# Fitting a nanobody to the helices of DA05R1

How does a binder cover greasy side chains without leaving the charges beside them buried and unpaired? That is the problem posed by the designed protein DA05R1, whose largely helical site mixes methionines, aromatics and branched aliphatics with glutamates, lysines and arginines.

Target sequence: ADENIAKFEKAYKKAEELNQGELMGRALYNIGLEKNKMGKAREAAEYFFRAAIVFYKEHDTDGLRRAAKSLKEAITAIPEEEGRKEAKEMAKKAEEWLQAEQNN

Starting nanobody: QVQLQESGGGLVQPGGSLRLSCAASGRSISDEPVSWFRQAPGKEREFVATAFPGSSSGFYADSVQGRFTVSRDNAKNTVYLQMNSLKPEDTAVYYCAIYAYDSGGNFRVYWGQGTQVTVSS

This is the structural model for those sequences.
């Protein structure tokens, strides 16, 4: 898990250097998945939301849909005292972006 | 085309406060998600917070939740990071960033130059 995260972090940096937004978003999303496997739901939500931002700005509707879904699923595992309410705001924002992309 | 400039960093004692500014030129950021990152010496750049577009709400990394707050002043094309209850662990260069296409149609991350925050007793 930690080894995979380091690999995806390197992939993110390279994608950023090369202006490859789709790969940037996918790297962030994959880190989110690894954080979820580790039981770090709050951190997973952070990465899913960061991926959603990239996918939204890239106009990658499939990526955005995936990130928004995974974000909503991760929220259920966030303890209320650890920012579940704030994570719900992230999910609501990601869903708004998804709706805007689908209506285009 | 878009340029971001952070300001407001400095030296502060533990428990103190600072407000960072991320001023944009060349494009309106009022409808942009604006993210804050930081990089401490010898460490990887890490996520701090995102200011949601069109809102006073934001999302925060667990390490800063409850201590840091984002806000916007759209008339000044600026996003702020209010940092309260600062700890030595918050020492870093702080950057703001947005994602946007450049004039050639290339997807880019636009970074500011950074502002140093040092929390030391």

Numbering runs sequentially along each chain, not by an antibody scheme. Every structure and every effect on binding here comes from computation, not experiment. Each variant is built from and compared with the reference, the best design so far.

## Variant 1

Q: Is isoleucine in place of Tyr101, in CDR3, predicted to be a favourable change?

A: Yes, predicted binding improves. The tyrosine hydrogen-bonds to target Glu58; isoleucine cannot, and rests against target His59 instead. Elsewhere, binder Arg45 gains a salt bridge with target Glu16, while binder Tyr99 loses its hydrogen bond to target Tyr12. The benefit may therefore come from a wider resettling of the interface. Ile101 is carried forward.

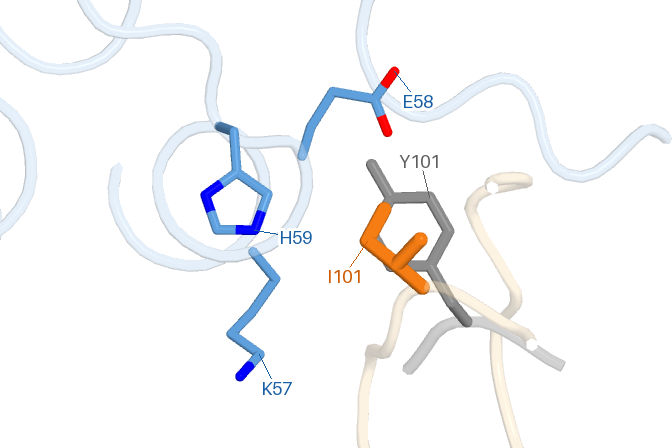
Isoleucine in place of Tyr101 beside target Lys57, Glu58 and His59, with the old side chain gray, the new one orange and the target blue. Dashes in these pictures mark polar contacts in a single prediction; some don't hold up in repeat predictions, and the text doesn't count them.

## Variant 2

Q: Do tyrosine in place of Phe52 and phenylalanine in place of Ser57, both in CDR2, give better predicted affinity than the reference?

A: No, far poorer predicted affinity. Phe52 lies against target Phe49, Glu89, Met90 and Lys93, while Ser57 only grazes Glu89. The variant cannot be placed reliably on the target. Added bulk may crowd this patch, but neither change can be blamed individually.

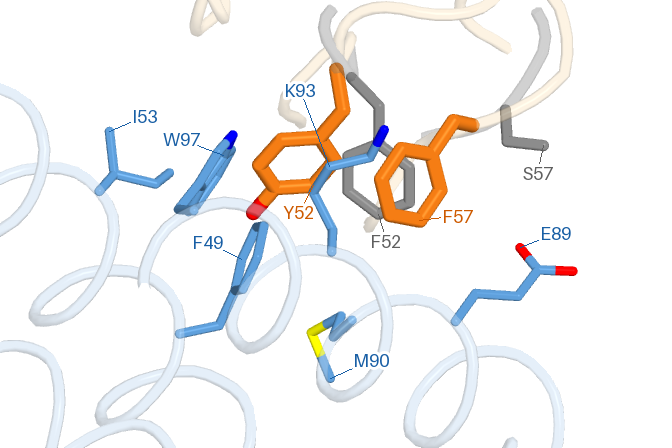
Tyrosine in place of Phe52 and phenylalanine in place of Ser57, overlaid on the reference pose near target Phe49, Glu89, Met90 and Lys93.

## Variant 3

Q: True or false: threonine in place of Pro53, in CDR2, costs predicted binding.

A: True, and the predicted loss is large. Proline's ring meets target Trp97, whereas threonine hydrogen-bonds to target Lys93. Binder Phe47 and Thr50 also lose their contacts with target Arg50 and Phe49, respectively. An exposed hydrogen bond probably makes poor compensation for a nonpolar ring that stiffens the loop.

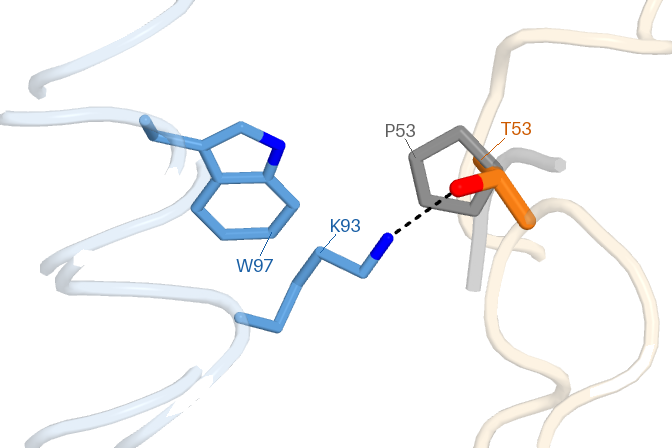
Threonine in place of Pro53, with target Lys93 and Trp97.

## Variant 4

Q: Can I order phenylalanine in place of Tyr99, in CDR3, and expect to keep binding?

A: No, predicted binding drops sharply. Tyr99 nestles among target Met24, Ile53, Val54 and Lys57, and without its hydroxyl no dependable pose emerges. The hydroxyl bonds to target Tyr12 in the starting design but not in this reference, so the contacts do not fully explain the loss.

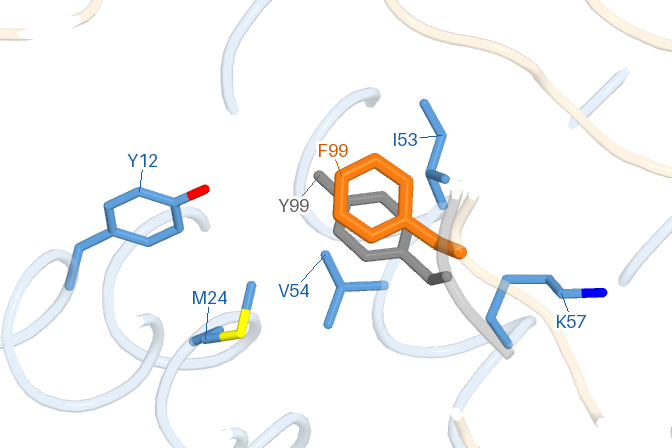
Phenylalanine in place of Tyr99, overlaid on the reference pose near target Tyr12, Met24, Ile53, Val54 and Lys57.

## Variant 5

Q: Before it goes on the order sheet, does arginine in place of Tyr99 hurt predicted binding?

A: Yes, predicted binding suffers badly. The nanobody adopts a different pose, in which Arg99 forms salt bridges with target Glu46 and Glu86 but sits near the like charge of target Arg42. The tyrosine's largely nonpolar niche around target Ile53 and Val54 probably cannot accommodate a charged group.

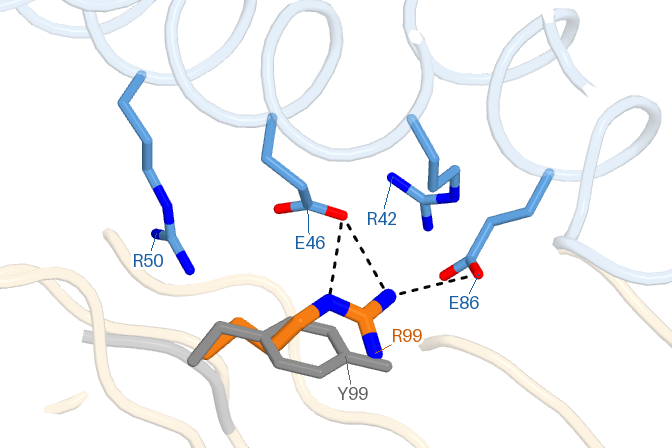
Arginine in place of Tyr99 near target Arg42, Glu46, Arg50 and Glu86, with the earlier binder overlaid on the variant's pose.

## Variant 6

Q: Is serine in place of Arg108, in CDR3, a favourable change in the model?

A: No, it is predicted to be strongly unfavourable. Arginine leans on target Asn19, which serine hardly reaches. Farther away, binder Pro53 loses target Trp97 and binder Phe59 loses target Phe49, although other contacts form. The long side chain may help seat the whole nanobody.

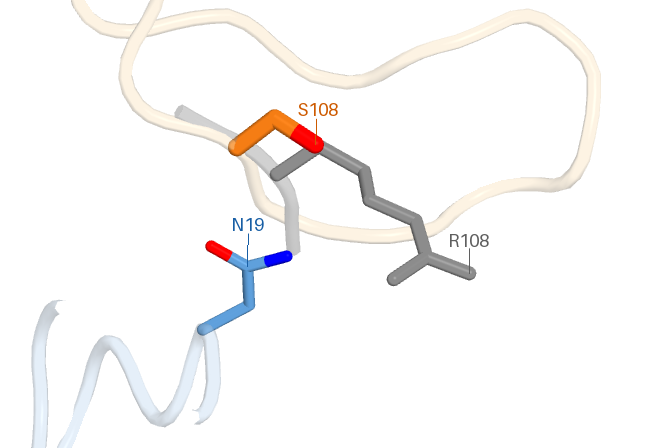
Serine in place of Arg108, with target Asn19.

## Variant 7

Q: Does serine in place of Tyr99 give better computed affinity than the reference?

A: No, much poorer computed affinity, with no trustworthy pose. Serine offers a hydroxyl but no ring to fill the space among target Met24, Ile53, Val54 and Lys57. Taken with phenylalanine and arginine, this suggests that the position needs both the ring and its polar tip.

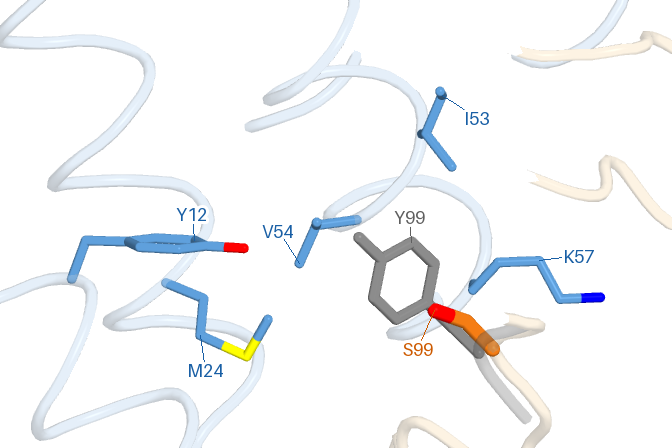
Serine in place of Tyr99, overlaid on the reference pose near target Tyr12, Met24, Ile53, Val54 and Lys57.

## Variant 8

Q: True or false: leucine in place of Phe59, in CDR2, costs modelled binding.

A: True, modelled binding falls steeply. Phe59 spans target Arg42, Glu46, Phe49 and Met90, and the leucine variant finds no convincing placement. Greasiness alone seems insufficient here: a broad, flat ring probably covers these side chains better than a branched one.

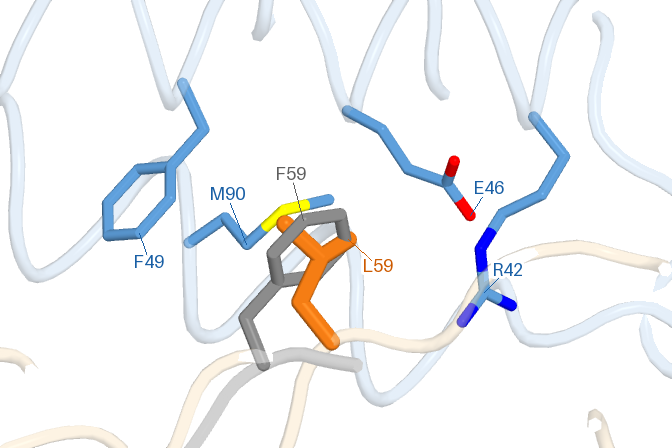
Leucine in place of Phe59, with target Arg42, Glu46, Phe49 and Met90.

## Variant 9

Q: Can I order methionine in place of Phe52 and expect to keep binding?

A: Yes, binding is predicted to improve. Methionine retains the ring's contacts with target Phe49, Met90 and Lys93, gives up Glu89 and reaches Trp97, which binder Pro53 now releases. A flexible, nonpolar chain may follow this uneven surface better than a rigid ring. Met52 joins Ile101 in the new reference.

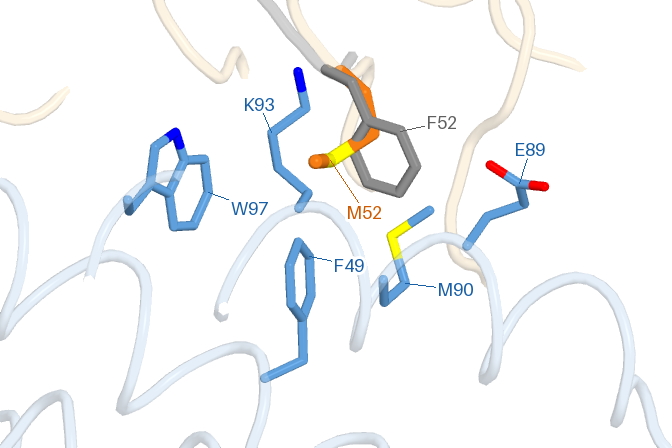
Methionine in place of Phe52, with target Phe49, Glu89, Met90, Lys93 and Trp97.

## Variant 10

Q: Before I order it, does serine in place of Arg108 hurt predicted binding now that Met52 is present?

A: Yes, the predicted loss is again large, and this time the pose is uncertain. Arg108 still lies against target Asn19 in the reference. That modest contact hardly explains so large an effect, so arginine may also support the shape of CDR3.

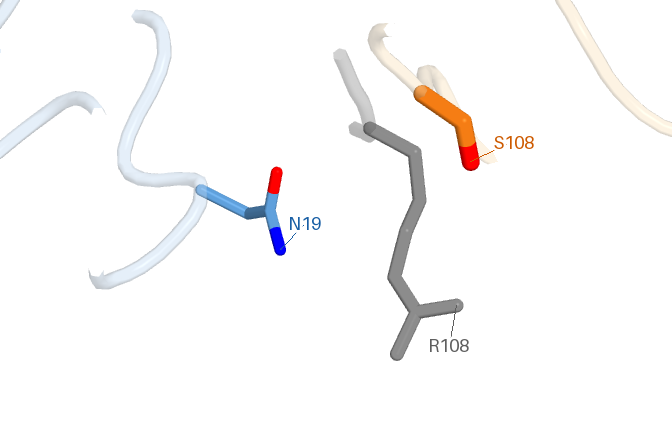
Serine in place of Arg108, overlaid on the reference pose beside target Asn19.

## Variant 11

Q: Is threonine in place of Val109, in CDR3, predicted to be favourable?

A: It is predicted to be neutral. Valine touches target Met24 and hydrogen-bonds through its backbone to target Asn19. Threonine, similar in shape but more polar, only brushes these residues and target Glu16, suggesting that valine's contacts contribute little. The reference keeps Val109.

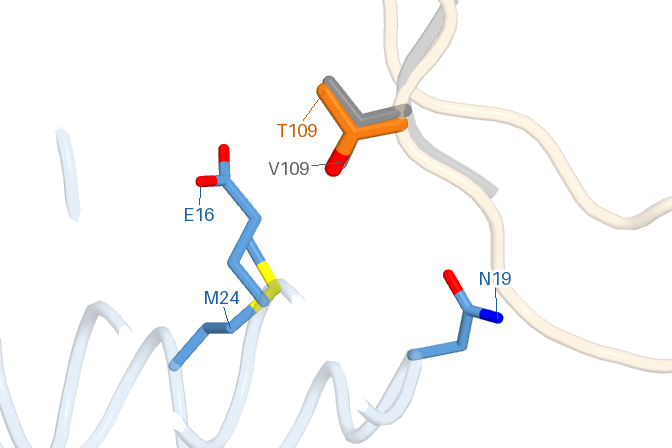
Threonine in place of Val109, with target Glu16, Asn19 and Met24.

## Variant 12

Q: Do tyrosine in place of Ile101 and leucine in place of Phe107, both in CDR3, give better predicted affinity than the reference?

A: Yes, better predicted affinity. Position 101 leaves target His59, and the restored tyrosine lies along target Lys57, hydrogen-bonding to its backbone. Leucine keeps phenylalanine's contacts with target Val54, Lys57 and Glu58, but not Asn19, Gly21 or Met24. Binder Tyr99 regains its bond to target Tyr12, while framework salt bridges to target Lys13 and Glu16 disappear.

The smaller leucine may let the loop settle differently, though credit cannot be divided between the changes. Both are carried forward with Met52.

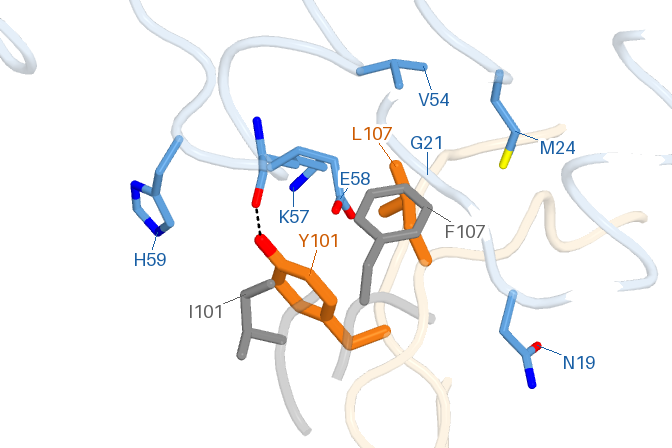
Tyrosine in place of Ile101 and leucine in place of Phe107, with target Met24, Val54, Lys57, Glu58 and His59.

## Variant 13

Q: True or false: glutamine in place of Glu32, in CDR1, costs computed binding.

A: True, much computed binding is lost. The salt bridge with target Lys57 becomes a hydrogen bond, and contacts shift around CDR3 and the framework. Since the two side chains are nearly the same size, the negative charge is probably what matters.

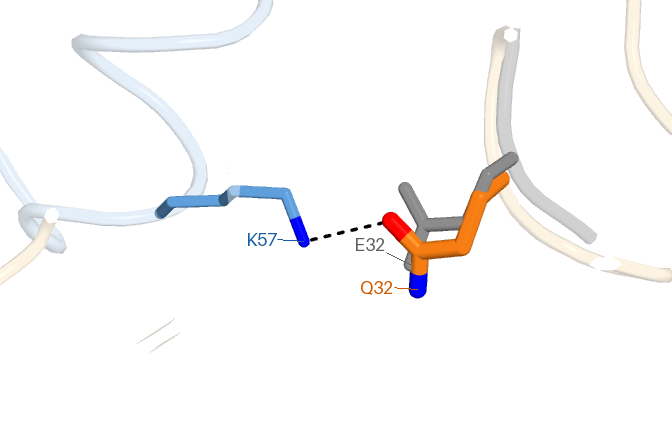
Glutamine in place of Glu32, with target Lys57.

## Variant 14

Q: Can I order histidine in place of Phe59 and expect to keep binding?

A: No, predicted binding drops. Histidine stays against target Arg42, Glu46 and Met90 and adds a hydrogen bond to the Arg42 backbone, but loses Glu86 and Ala87. As with leucine, a smaller side chain seems to cover this patch less well.

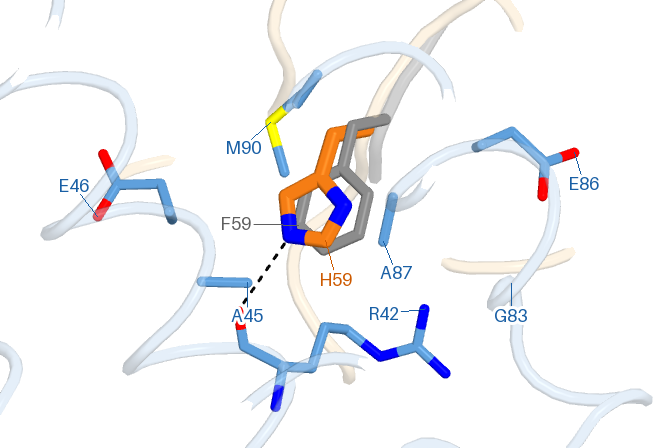
Histidine in place of Phe59, with target Arg42, Glu46, Glu86, Ala87 and Met90.

## Variant 15

Q: Before it goes on the order sheet, does serine in place of Gly104, in CDR3, hurt modelled binding?

A: No, it is essentially neutral in the model. Neither residue makes lasting contact with the target, and the loop apparently tolerates a small side chain here. The reference keeps Gly104.

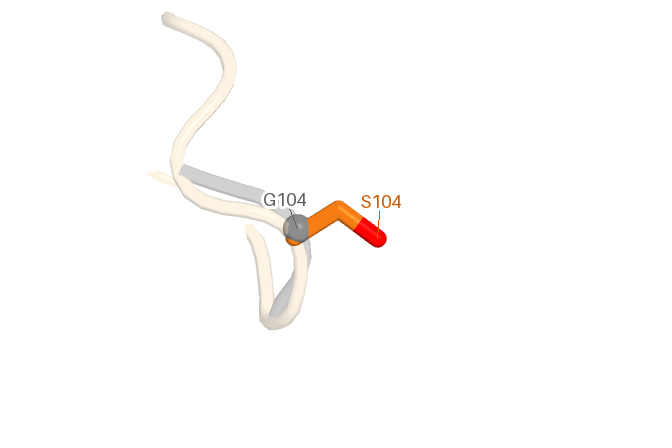
Serine in place of Gly104, with no target residue near enough to draw.

## Variant 16

Q: Is phenylalanine in place of Pro33, in CDR1, predicted to be a favourable change?

A: No, it is predicted to be very unfavourable. Proline fits against target Phe49, Ile53 and Trp97. Phenylalanine meets Phe49, Met90 and Lys93 instead, and the pose shifts. Binder Met52 loses Phe49 and Lys93, and the salt bridge from binder Glu32 to target Lys57 breaks. The larger ring appears to take over methionine's space.

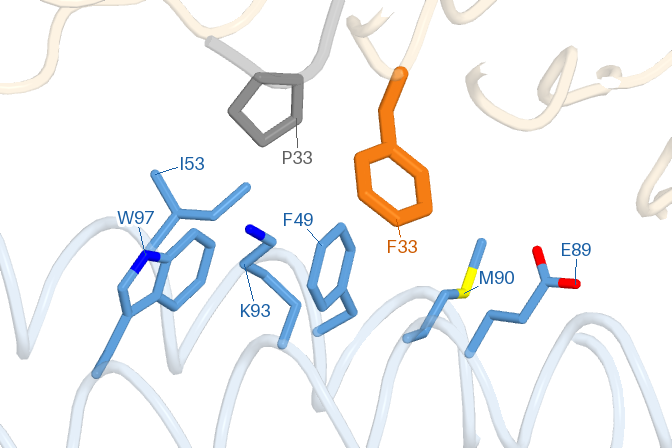
Phenylalanine in place of Pro33, with target Phe49, Ile53, Met90, Lys93 and Trp97.

## Variant 17

Q: Do arginine in place of Gly58, in CDR2, and arginine in place of Val109 give better predicted affinity than the reference?

A: No, far poorer predicted affinity, and no reliable pose. Gly58 skims target Glu86, while Val109 touches target Glu16 and bonds to it through the backbone. Nearby glutamates do not guarantee salt bridges, and there may be no room for arginine. Either change, or both, could be responsible.

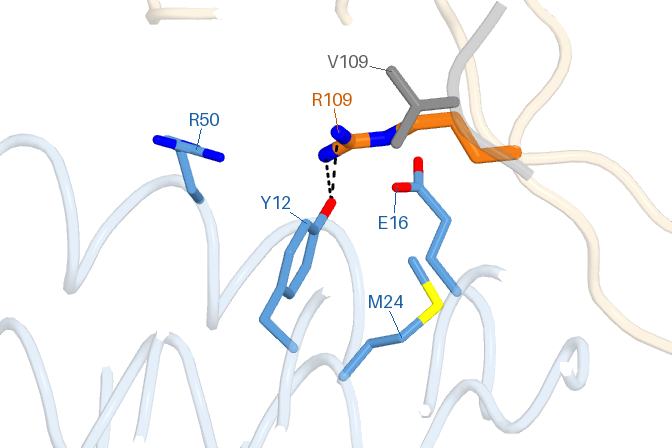
Arginine in place of Val109, with target Tyr12, Glu16, Met24 and Arg50.

## What this target wants

The best design is variant 12, with a confidently modelled interface and far better predicted binding than the start. Because Tyr101 returns, it differs from the start only by methionine in place of Phe52 and leucine in place of Phe107.

Final nanobody: QVQLQESGGGLVQPGGSLRLSCAASGRSISDEPVSWFRQAPGKEREFVATAMPGSSSGFYADSVQGRFTVSRDNAKNTVYLQMNSLKPEDTAVYYCAIYAYDSGGNLRVYWGQGTQVTVSS

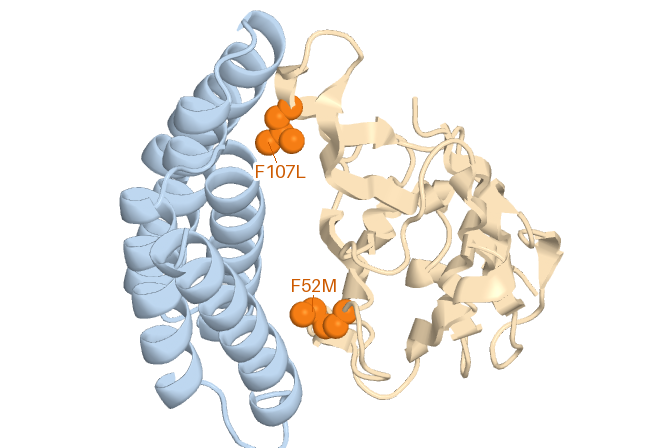
The final complex, with the target pale blue, the binder pale orange and side chains that differ from the start as orange spheres.

On the target's nonpolar patch of Phe49, Ile53, Met90 and Trp97, the predictions favor a compact proline at binder position 33 and a flexible methionine at 52. Alongside, they favor proline at 53 and the full phenylalanine ring at 59, covering target Arg42, Glu46 and Met90.

Around target Val54 and Lys57, they favor tyrosine at binder position 99, with its hydroxyl able to reach target Tyr12, and a negative charge at 32 to pair with Lys57. Tyrosine at 101 and leucine at 107 are favored as a pair. Binder Arg108 is worth keeping by target Asn19, whereas positions 104 and 109 tolerate the small polar changes tried.

The predictions argue against enlarging Pro33, shrinking Phe59 or Arg108, neutralizing Glu32 and replacing Tyr99. They also warn against trading a close nonpolar fit for an extra hydrogen bond or salt bridge.